The nanobody covered a surface where helices, β-strands and short connecting loops met, and where nonpolar side chains lay among acidic and basic ones. This surface belonged to an HTH ArsR-type domain-containing protein from an unclassified member of candidate division NC10, and the sequence used may represent a single domain.

Target sequence: MKDMIRLLDALTNPTRMRLVRLLLREELCVCELVDALRTPQYKVSRHLSRLRNIGLVEARRNGRWMYYGIGRRVGLEGFHQDLLKVIDVHLNGSPEVRKDEIRLSRRLTMRRAGHCVVGKTCC

Starting nanobody sequence: EVQLVESGGGTVQPGGSLRLSCEVSGTIFNYLLSGWDRQAPGKQRELVATISFLGYEKYADSVKGRFAISRDKDKNTVYLEMNNLKPEDTAVYYCDVSTSLFRGAEEYRSWGQGTQVTVSS

Modelled complex:
Amino acid sequence: MKDMIRLLDALTNPTRMRLVRLLLREELCVCELVDALRTPQYKVSRHLSRLRNIGLVEARRNGRWMYYGIGRRVGLEGFHQDLLKVIDVHLNGSPEVRKDEIRLSRRLTMRRAGHCVVGKTCC
Amino acid sequence: EVQLVESGGGTVQPGGSLRLSCEVSGTIFNYLLSGWDRQAPGKQRELVATISFLGYEKYADSVKGRFAISRDKDKNTVYLEMNNLKPEDTAVYYCDVSTSLFRGAEEYRSWGQGTQVTVSS
Repeated sequence: MKDMIRLLDALTNPTRMRLVRLLLREELCVCELVDALRTPQYKVSRHLSRLRNIGLVEARRNGRWMYYGIGRRVGLEGFHQDLLKVIDVHLNGSPEVRKDEIRLSRRLTMRRAGHCVVGKTCC
Repeated sequence: EVQLVESGGGTVQPGGSLRLSCEVSGTIFNYLLSGWDRQAPGKQRELVATISFLGYEKYADSVKGRFAISRDKDKNTVYLEMNNLKPEDTAVYYCDVSTSLFRGAEEYRSWGQGTQVTVSS
């Protein structure tokens, strides 16, 4: 029960929900998340830290970049998988999320050899 | 310990079709990413297709529109439907599952012994 409450509490923030939604499809660096969400880097980093502390998000270094993605603990708990599935389905119609995804798609075309690059707002 | 058993390989003429199956011991529910890689003689292993626990599919450019990945949670099985096969698709095909959505996190991948696919006239 405590883990379910901690997960729900972490998701009662619009920015953290948008972050999680983007990470359901791709491992992303902070600069990509900043550009997609139009949210200052210090806020994105703080929200990612909250999500990492509860195990919903993990980080992995690859070269010079730190990439974020859905944490492996999600595979251990059926509630986490079910909730993320419900969130994924019900956010598909959201205009705000669609704008996030369009900006992300454009940002990802900038990658070199599959790696993150410095963006316009994250420099 | 997880075991993966691939089946469905064989020899087929160009333009033919094959369906690969990968039966996973235990429940595939615990894995966040499932996929197929292939390795042709003298070449490095390459990604063919992946499917996430949410059903998001990714394909190598060389197989888009011809191959389809799927999974069946109730049967603990991952499938690869291969259509319009070409000689360049000849390779050993390996099924894999991972507890990580990070594609580069090889330490969390488990994979089978492989099944041969040969496309020749």

All structures and effects on binding described here came from computation, not from experiment. Residues were numbered sequentially along each chain, without an antibody numbering scheme. Each step made one or more substitutions in the binder and was compared with the parent, the highest-ranked design up to that point.

In the starting model, the binder's CDR1 lay near target Val74, Gly75 and Gln81, while CDR2 extended from target Leu24 and Arg25 to Lys85 and Asp88. CDR3 lay across the target's strands and reached Arg60, Ile70 and Arg72.

The first step, L54V in CDR2, ranked better than the starting design. Leucine had rested against target Leu24, Lys85 and Asp88, and the shorter valine kept only Lys85 and Asp88. The neighboring binder Phe53 took up contact with Leu24, while binder Tyr56 lost its hydrogen bonds to target Arg25 and Asp88. The smaller side chain may have let the aromatic ring settle onto nonpolar surface, outweighing the lost polar contacts. The Val54 variant became the parent.

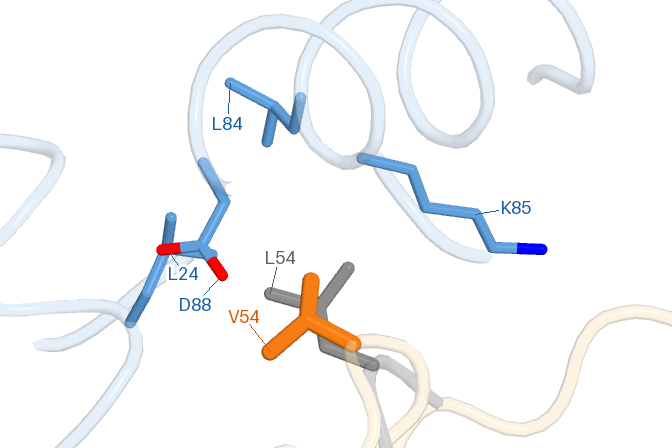
The L54V site beside target Leu24, Leu84, Lys85 and Asp88, with the old side chain gray, the new one orange and target residues blue. These views use one predicted model apiece and draw its polar contacts as dashes; the description keeps to bonds found in a majority of the models.

Y108D, in CDR3, was computed to be strongly unfavorable. Tyrosine had lain against target Arg72. Aspartate stayed in contact with it and formed salt bridges to both Arg72 and Arg60, while binder Phe102 lost touch with target Ala59. Although the charges were complementary, exposed ion pairs must pay for displacing water, and these apparently did not replace a broad ring lying along an arginine. Tyr108 was retained.

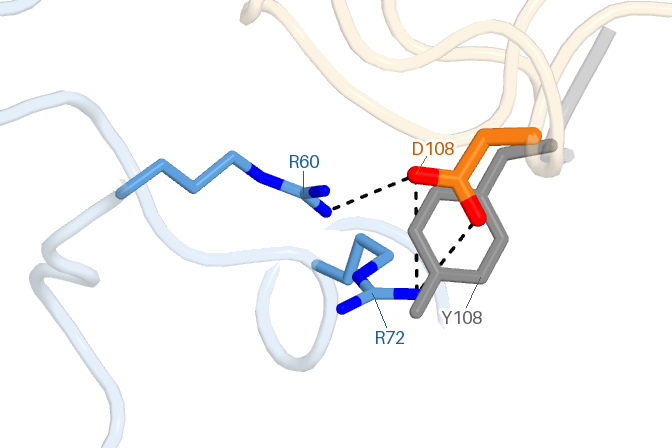
Y108D with target Arg60 and Arg72.

With L101F, also in CDR3, the design ranked better. Leucine had contacted only target Ile70, whereas phenylalanine also reached Leu24 and Glu26. The larger ring probably covered more of the nonpolar patch formed by Leu24 and Ile70, and it was carried forward.

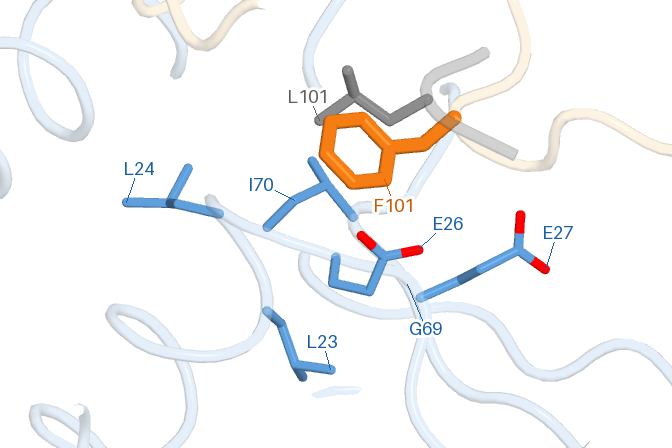
L101F with target Leu23, Leu24, Glu26, Glu27, Gly69 and Ile70.

The pair S52L/F102Y ranked far worse than the parent. In CDR2, Ser52 had only grazed target Leu24, and leucine met Arg25 instead. In CDR3, Phe102 had lain against target Glu27 and the strand residues Glu58, Ala59, Arg60, Tyr67, Tyr68 and Gly69, but tyrosine kept only Glu27 and Arg60.

Binder Lys58 gained a hydrogen bond to the backbone of target Arg25, yet CDR3 loosened: Arg103 lost its backbone hydrogen bond to target Glu27, and both Ala105 and the salt-bridging Glu107 let go of target Arg60. The added hydroxyl may not have fitted the site on the strands, although Leu52 could have shared responsibility. Neither substitution was kept.

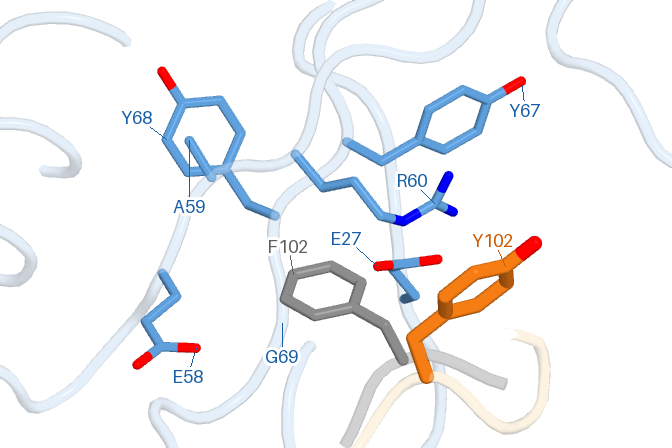
F102Y with target Glu27, Glu58 to Arg60 and Tyr67 to Gly69.

Y56I/F102L was computed to be unfavorable. Isoleucine at CDR2 position 56 touched target Arg25, as tyrosine had. Leu102 preserved most of the phenylalanine's contacts but no longer reached target Gly69. Elsewhere, binder Lys58 again bonded to the Arg25 backbone, binder Arg103 came against target Glu27, and binder Phe101 lost target Glu26. Leucine plausibly filled the site less completely than a flat ring, but the loss of the ring at position 56 could also have mattered. The parent was unchanged.

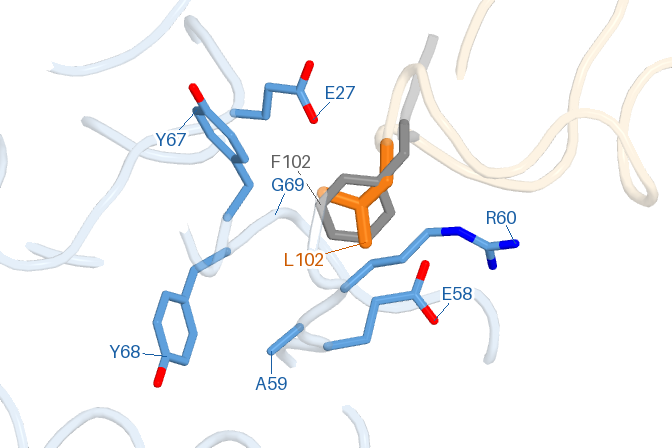
F102L with target Glu27, Glu58 to Arg60 and Tyr67 to Gly69.

The next step, Y56F/T99L, ranked better. Phe56 kept the contact with target Arg25 and gave up a hydroxyl that had made no hydrogen bond to the target in the parent. CDR3 position 99 only skirted target Arg72, whether as threonine or leucine. Binder Lys58 gained the bond to the Arg25 backbone and Phe101 lost target Glu26, but both shifts had also accompanied Y56I/F102L. The contacts thus offered no clear explanation, and the two substitutions entered the parent together.

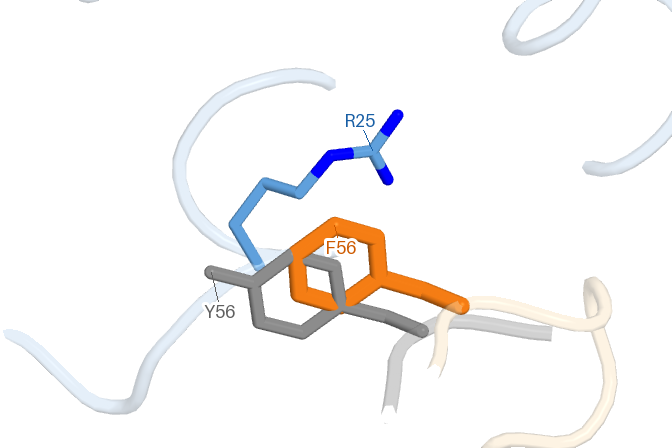
Y56F beside target Arg25.

F29Y/R103H left the ranking about the same. In CDR1, Tyr29 preserved the phenylalanine's contacts with target Gly78 and Gln81, including the backbone hydrogen bond to Gln81, and added hydrogen bonds to Asp82 and the Gly78 backbone. In CDR3, His103 kept the backbone bond to target Glu27 and added a side-chain bond to it. These new bonds may merely have replaced bonds to water, and the pair was not adopted.

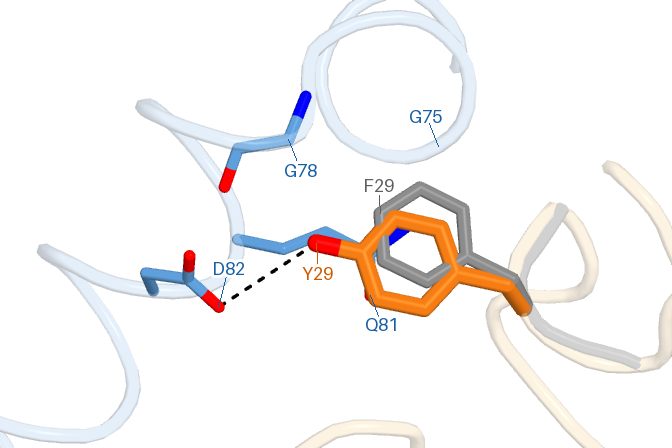
F29Y with target Gly75, Gly78, Gln81 and Asp82.

F53Y, alone in CDR2, was computed to be highly unfavorable. By this stage, binder Phe53 sat among target Leu24, Ile70, Val74, Gln81 and Leu84. Tyrosine lost Ile70 and Leu84, the loss coinciding with new contacts from binder Phe101 to target Arg25 and Glu26. This largely nonpolar pocket seemed to offer neither room nor a partner for a hydroxyl, and phenylalanine stayed.

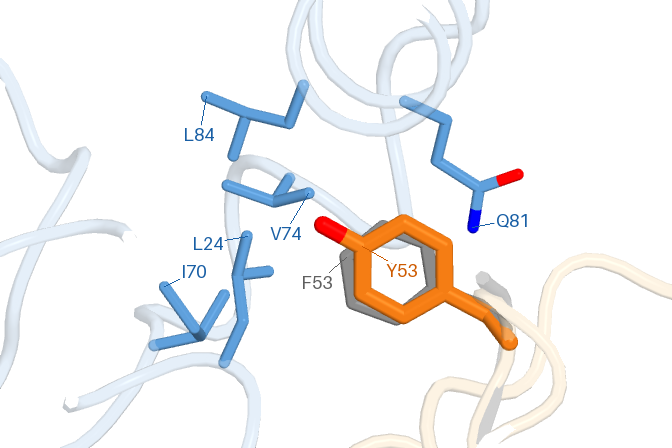
F53Y with target Leu24, Ile70, Val74, Gln81 and Leu84.

F53P/K58S ranked far worse and was set aside. The variant could not be placed reliably on the target, so its contacts were unknown. The substitutions removed both the ring from the nonpolar pocket and the lysine that had formed a salt bridge with target Glu26 and a hydrogen bond with the Arg25 backbone. Proline might also have distorted CDR2, and these effects could not be separated.

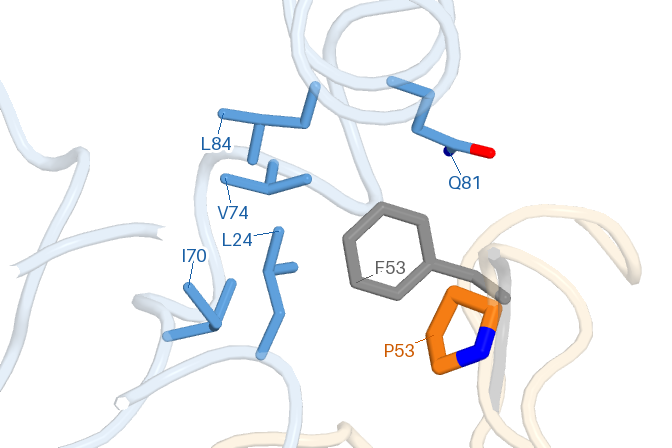
F53P, laid onto the earlier design's pose, with target Leu24, Ile70, Val74, Gln81 and Leu84.

For N30S in CDR1, the computed effect was essentially neutral. Asparagine had brushed target Gly75, and serine made similarly faint contact with Gly75 and Leu76. Exchanging small polar residues at the rim of the interface evidently mattered little, and Asn30 remained.

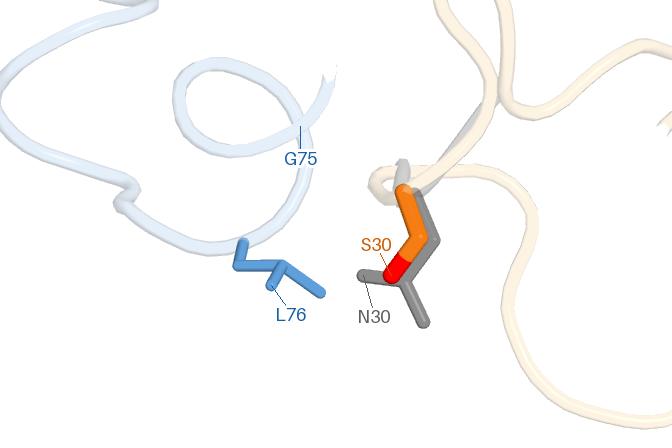
N30S near target Gly75 and Leu76.

F29N/G104S was computed to be favorable. Asn29 gave up the ring's contacts with target Gly78 and Gln81 but preserved the backbone hydrogen bond to Gln81. In CDR3, Gly104 had scarcely reached target Arg60, whereas serine bonded to it through both backbone and side chain. Binder Leu32 also gained contact with target Ile70. A small hydroxyl-bearing residue is well suited to accepting hydrogen bonds from arginine, which made Ser104 a plausible contributor, but neither substitution was tested alone. Both were carried forward.

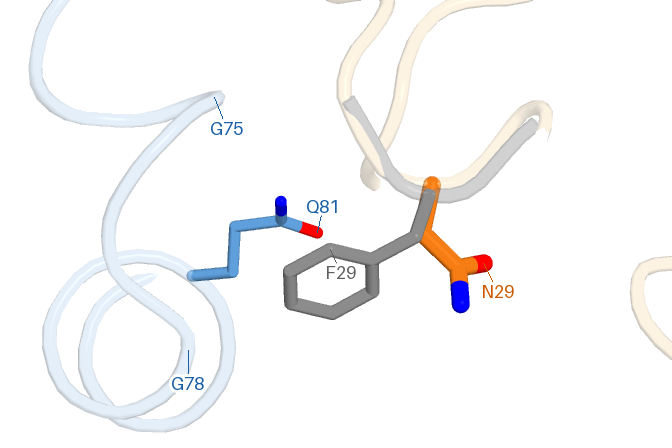
F29N with target Gly75, Gly78 and Gln81.

The CDR1 pair N30I/L32G ranked far below the parent, and no trustworthy model of the complex emerged. Asn30 had been peripheral, while Leu32 had lain against target Ile70 and Val74, which also contacted binder Phe53. Glycine would be expected to uncover this nonpolar surface and make the loop more flexible, though a cost from Ile30 could not be excluded. The parent was kept.

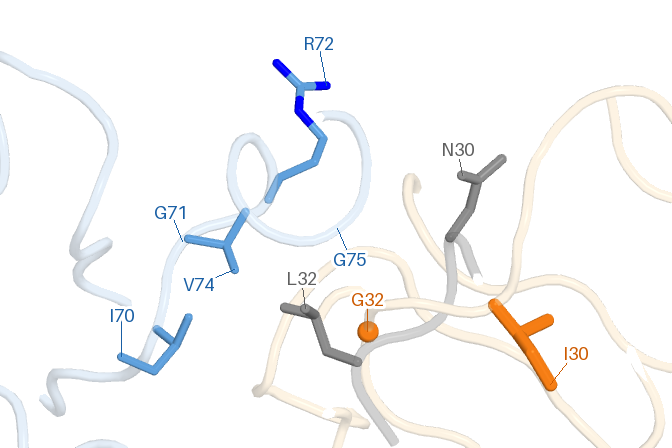
N30I/L32G with target Ile70, Gly71, Arg72, Val74 and Gly75.

S104T/A105Y, in CDR3, ranked worse and was discarded. Threonine lost the serine's hydrogen bonds to target Arg60 and hardly touched it, while Tyr105 contacted Arg60 as alanine had. Binder Arg103 lost its backbone bond to target Glu27, and binder Glu107 its salt bridge to Arg60. The added bulk at one or both positions probably pushed the loop out of its hydrogen-bonding geometry.

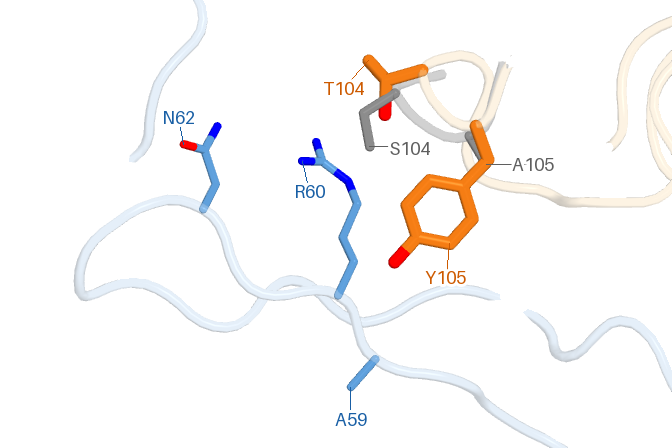
S104T/A105Y with target Ala59, Arg60 and Asn62.

The step N30F/F56M was computed to be unfavorable. Phe30 made fuller contact with target Gly75 than asparagine had and also reached Gln81, while binder Leu32 shifted from target Ile70 to Gly75. Met56 still lay against target Arg25. Either the displacement of Leu32 or the exchange of a ring for a flexible chain beside the arginine could have accounted for the result, and neither substitution was retained.

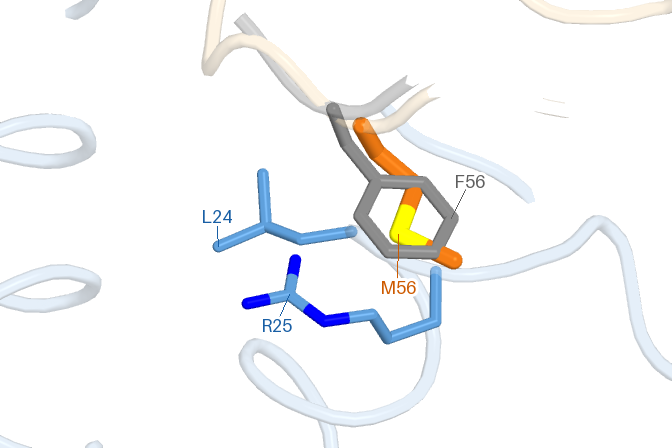
F56M with target Leu24 and Arg25.

F53Y, repeated in the parent that now carried Asn29 and Ser104, again ranked far worse. Tyrosine once more lost target Ile70 and Leu84, and new contacts from binder Leu32 to target Gly75 and from binder Phe101 to target Glu26 did not compensate. The repetition supported a poor fit of the hydroxyl in this pocket, and Phe53 was kept.

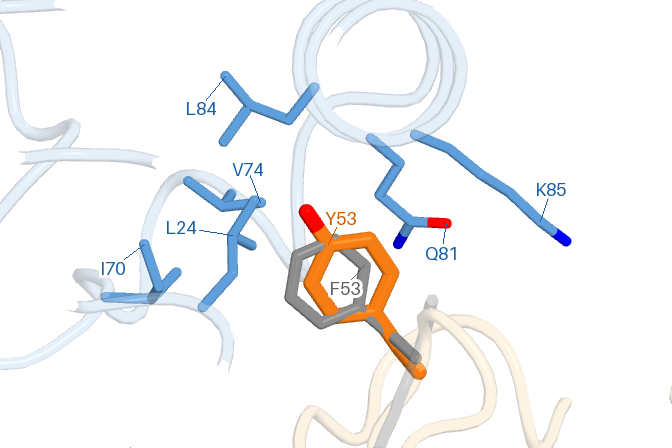
F53Y with target Leu24, Ile70, Val74, Gln81, Leu84 and Lys85.

At the same position, F53Q was computed to be strongly unfavorable. Glutamine hydrogen-bonded to target Gln81 but left Leu24, Ile70, Val74 and Leu84. Around it, binder Asn30, Leu32 and Val54 found contacts with target Gly75, Arg72 and Leu24, respectively. However, Leu32 lost Ile70, and the hydrogen bonds from binder Asn29 to Gln81 and from binder Lys58 to Arg25 disappeared. A polar amide appeared unable to replace the buried ring, and the parent stood.

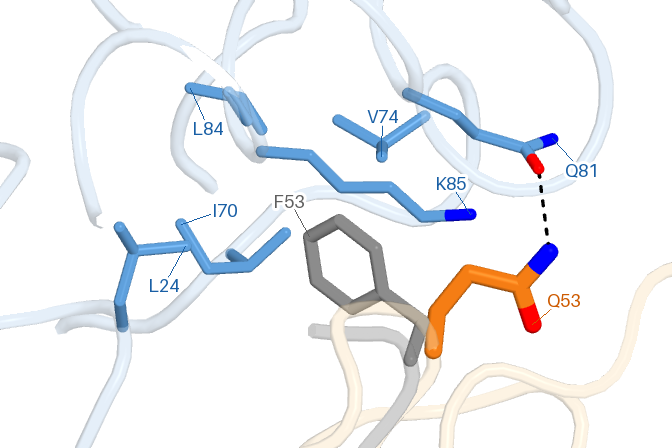
F53Q with target Leu24, Ile70, Val74, Gln81, Leu84 and Lys85.

R103K ranked about level with the parent and was not adopted. Lysine preserved the backbone hydrogen bond to target Glu27 and gained a salt bridge to Glu26, but it also approached the positively charged target Arg111. Attraction and repulsion may have offset each other, or the position may have acted mainly through its backbone, as the His103 variant also suggested.

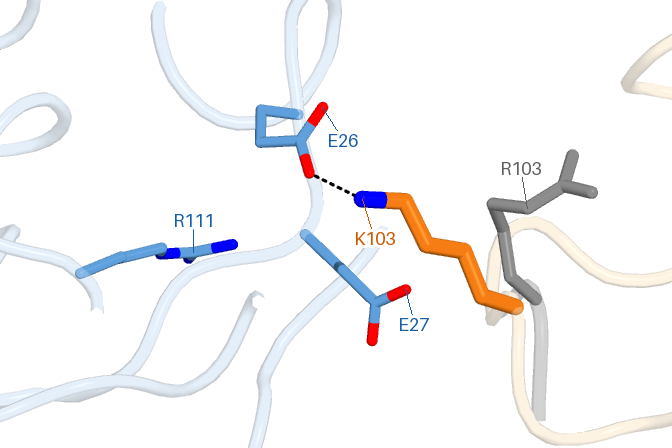
R103K with target Glu26, Glu27 and Arg111.

With S104R/Y108H, the design ranked worse. Arg104 traded the serine's hydrogen bonds to target Arg60 for a salt bridge to Glu27. His108 preserved both the contact and the hydrogen bond that tyrosine made with target Arg72, while binder Leu32 lost target Ile70. The lost bonds to Arg60 were a likely cost, although the smaller ring at position 108 may have contributed. The pair was rejected.

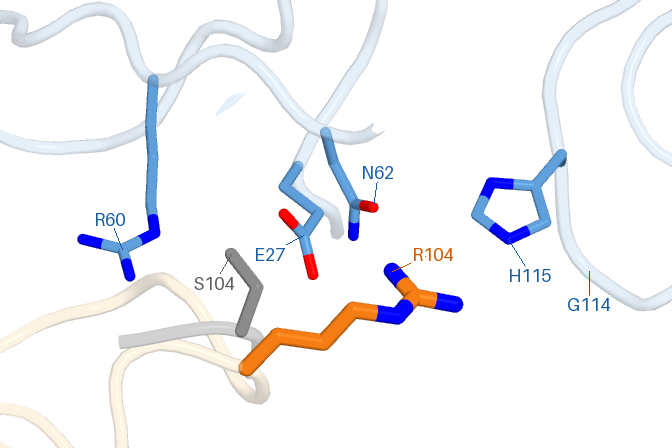
S104R with target Glu27, Arg60, Asn62, Gly114 and His115.

The best design overall carried F29N/L54V/Y56F/T99L/L101F/G104S. It ranked far better than the starting nanobody, and its interface was predicted with confidence, although binder framework residue Lys73 lay close to the like-charged target Lys85.

Final nanobody sequence: EVQLVESGGGTVQPGGSLRLSCEVSGTINNYLLSGWDRQAPGKQRELVATISFVGFEKYADSVKGRFAISRDKDKNTVYLEMNNLKPEDTAVYYCDVSLSFFRSAEEYRSWGQGTQVTVSS

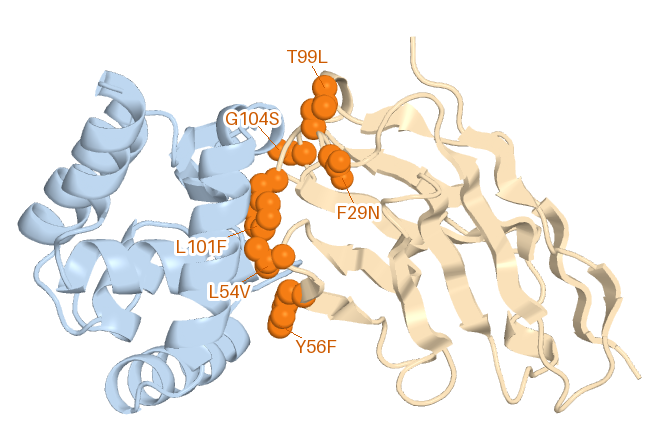
The whole final complex, with the target pale blue, the binder pale orange and the side chains that differ from the start as orange spheres.

Taken together, the predictions favored a nonpolar core on the target's Leu24, Ile70, Val74 and Leu84. The clearest preference was for phenylalanine at binder position 53, supported by phenylalanine at 101 and the compact valine at 54, and probably by leucine at 32. On the target's strands, phenylalanine at binder position 102 appeared preferable to tyrosine or leucine, although that evidence came only from paired substitutions.

Around this core, the favored designs placed aromatic rings against target arginines, with binder Phe56 at Arg25 and Tyr108 at Arg72. They met target Arg60 with the small Ser104 and Ala105 and the acidic Glu107, and paired binder Lys58 with target Glu26. Binder positions 29 and 103 kept their backbone hydrogen bonds with varied side chains. The predictions argued against polar groups at position 53, aspartate in place of the ring at 108 and, less directly, added bulk at 104 and 105. Additional hydrogen bonds or salt bridges did not reliably improve predicted binding, particularly when they came at the expense of close aromatic packing.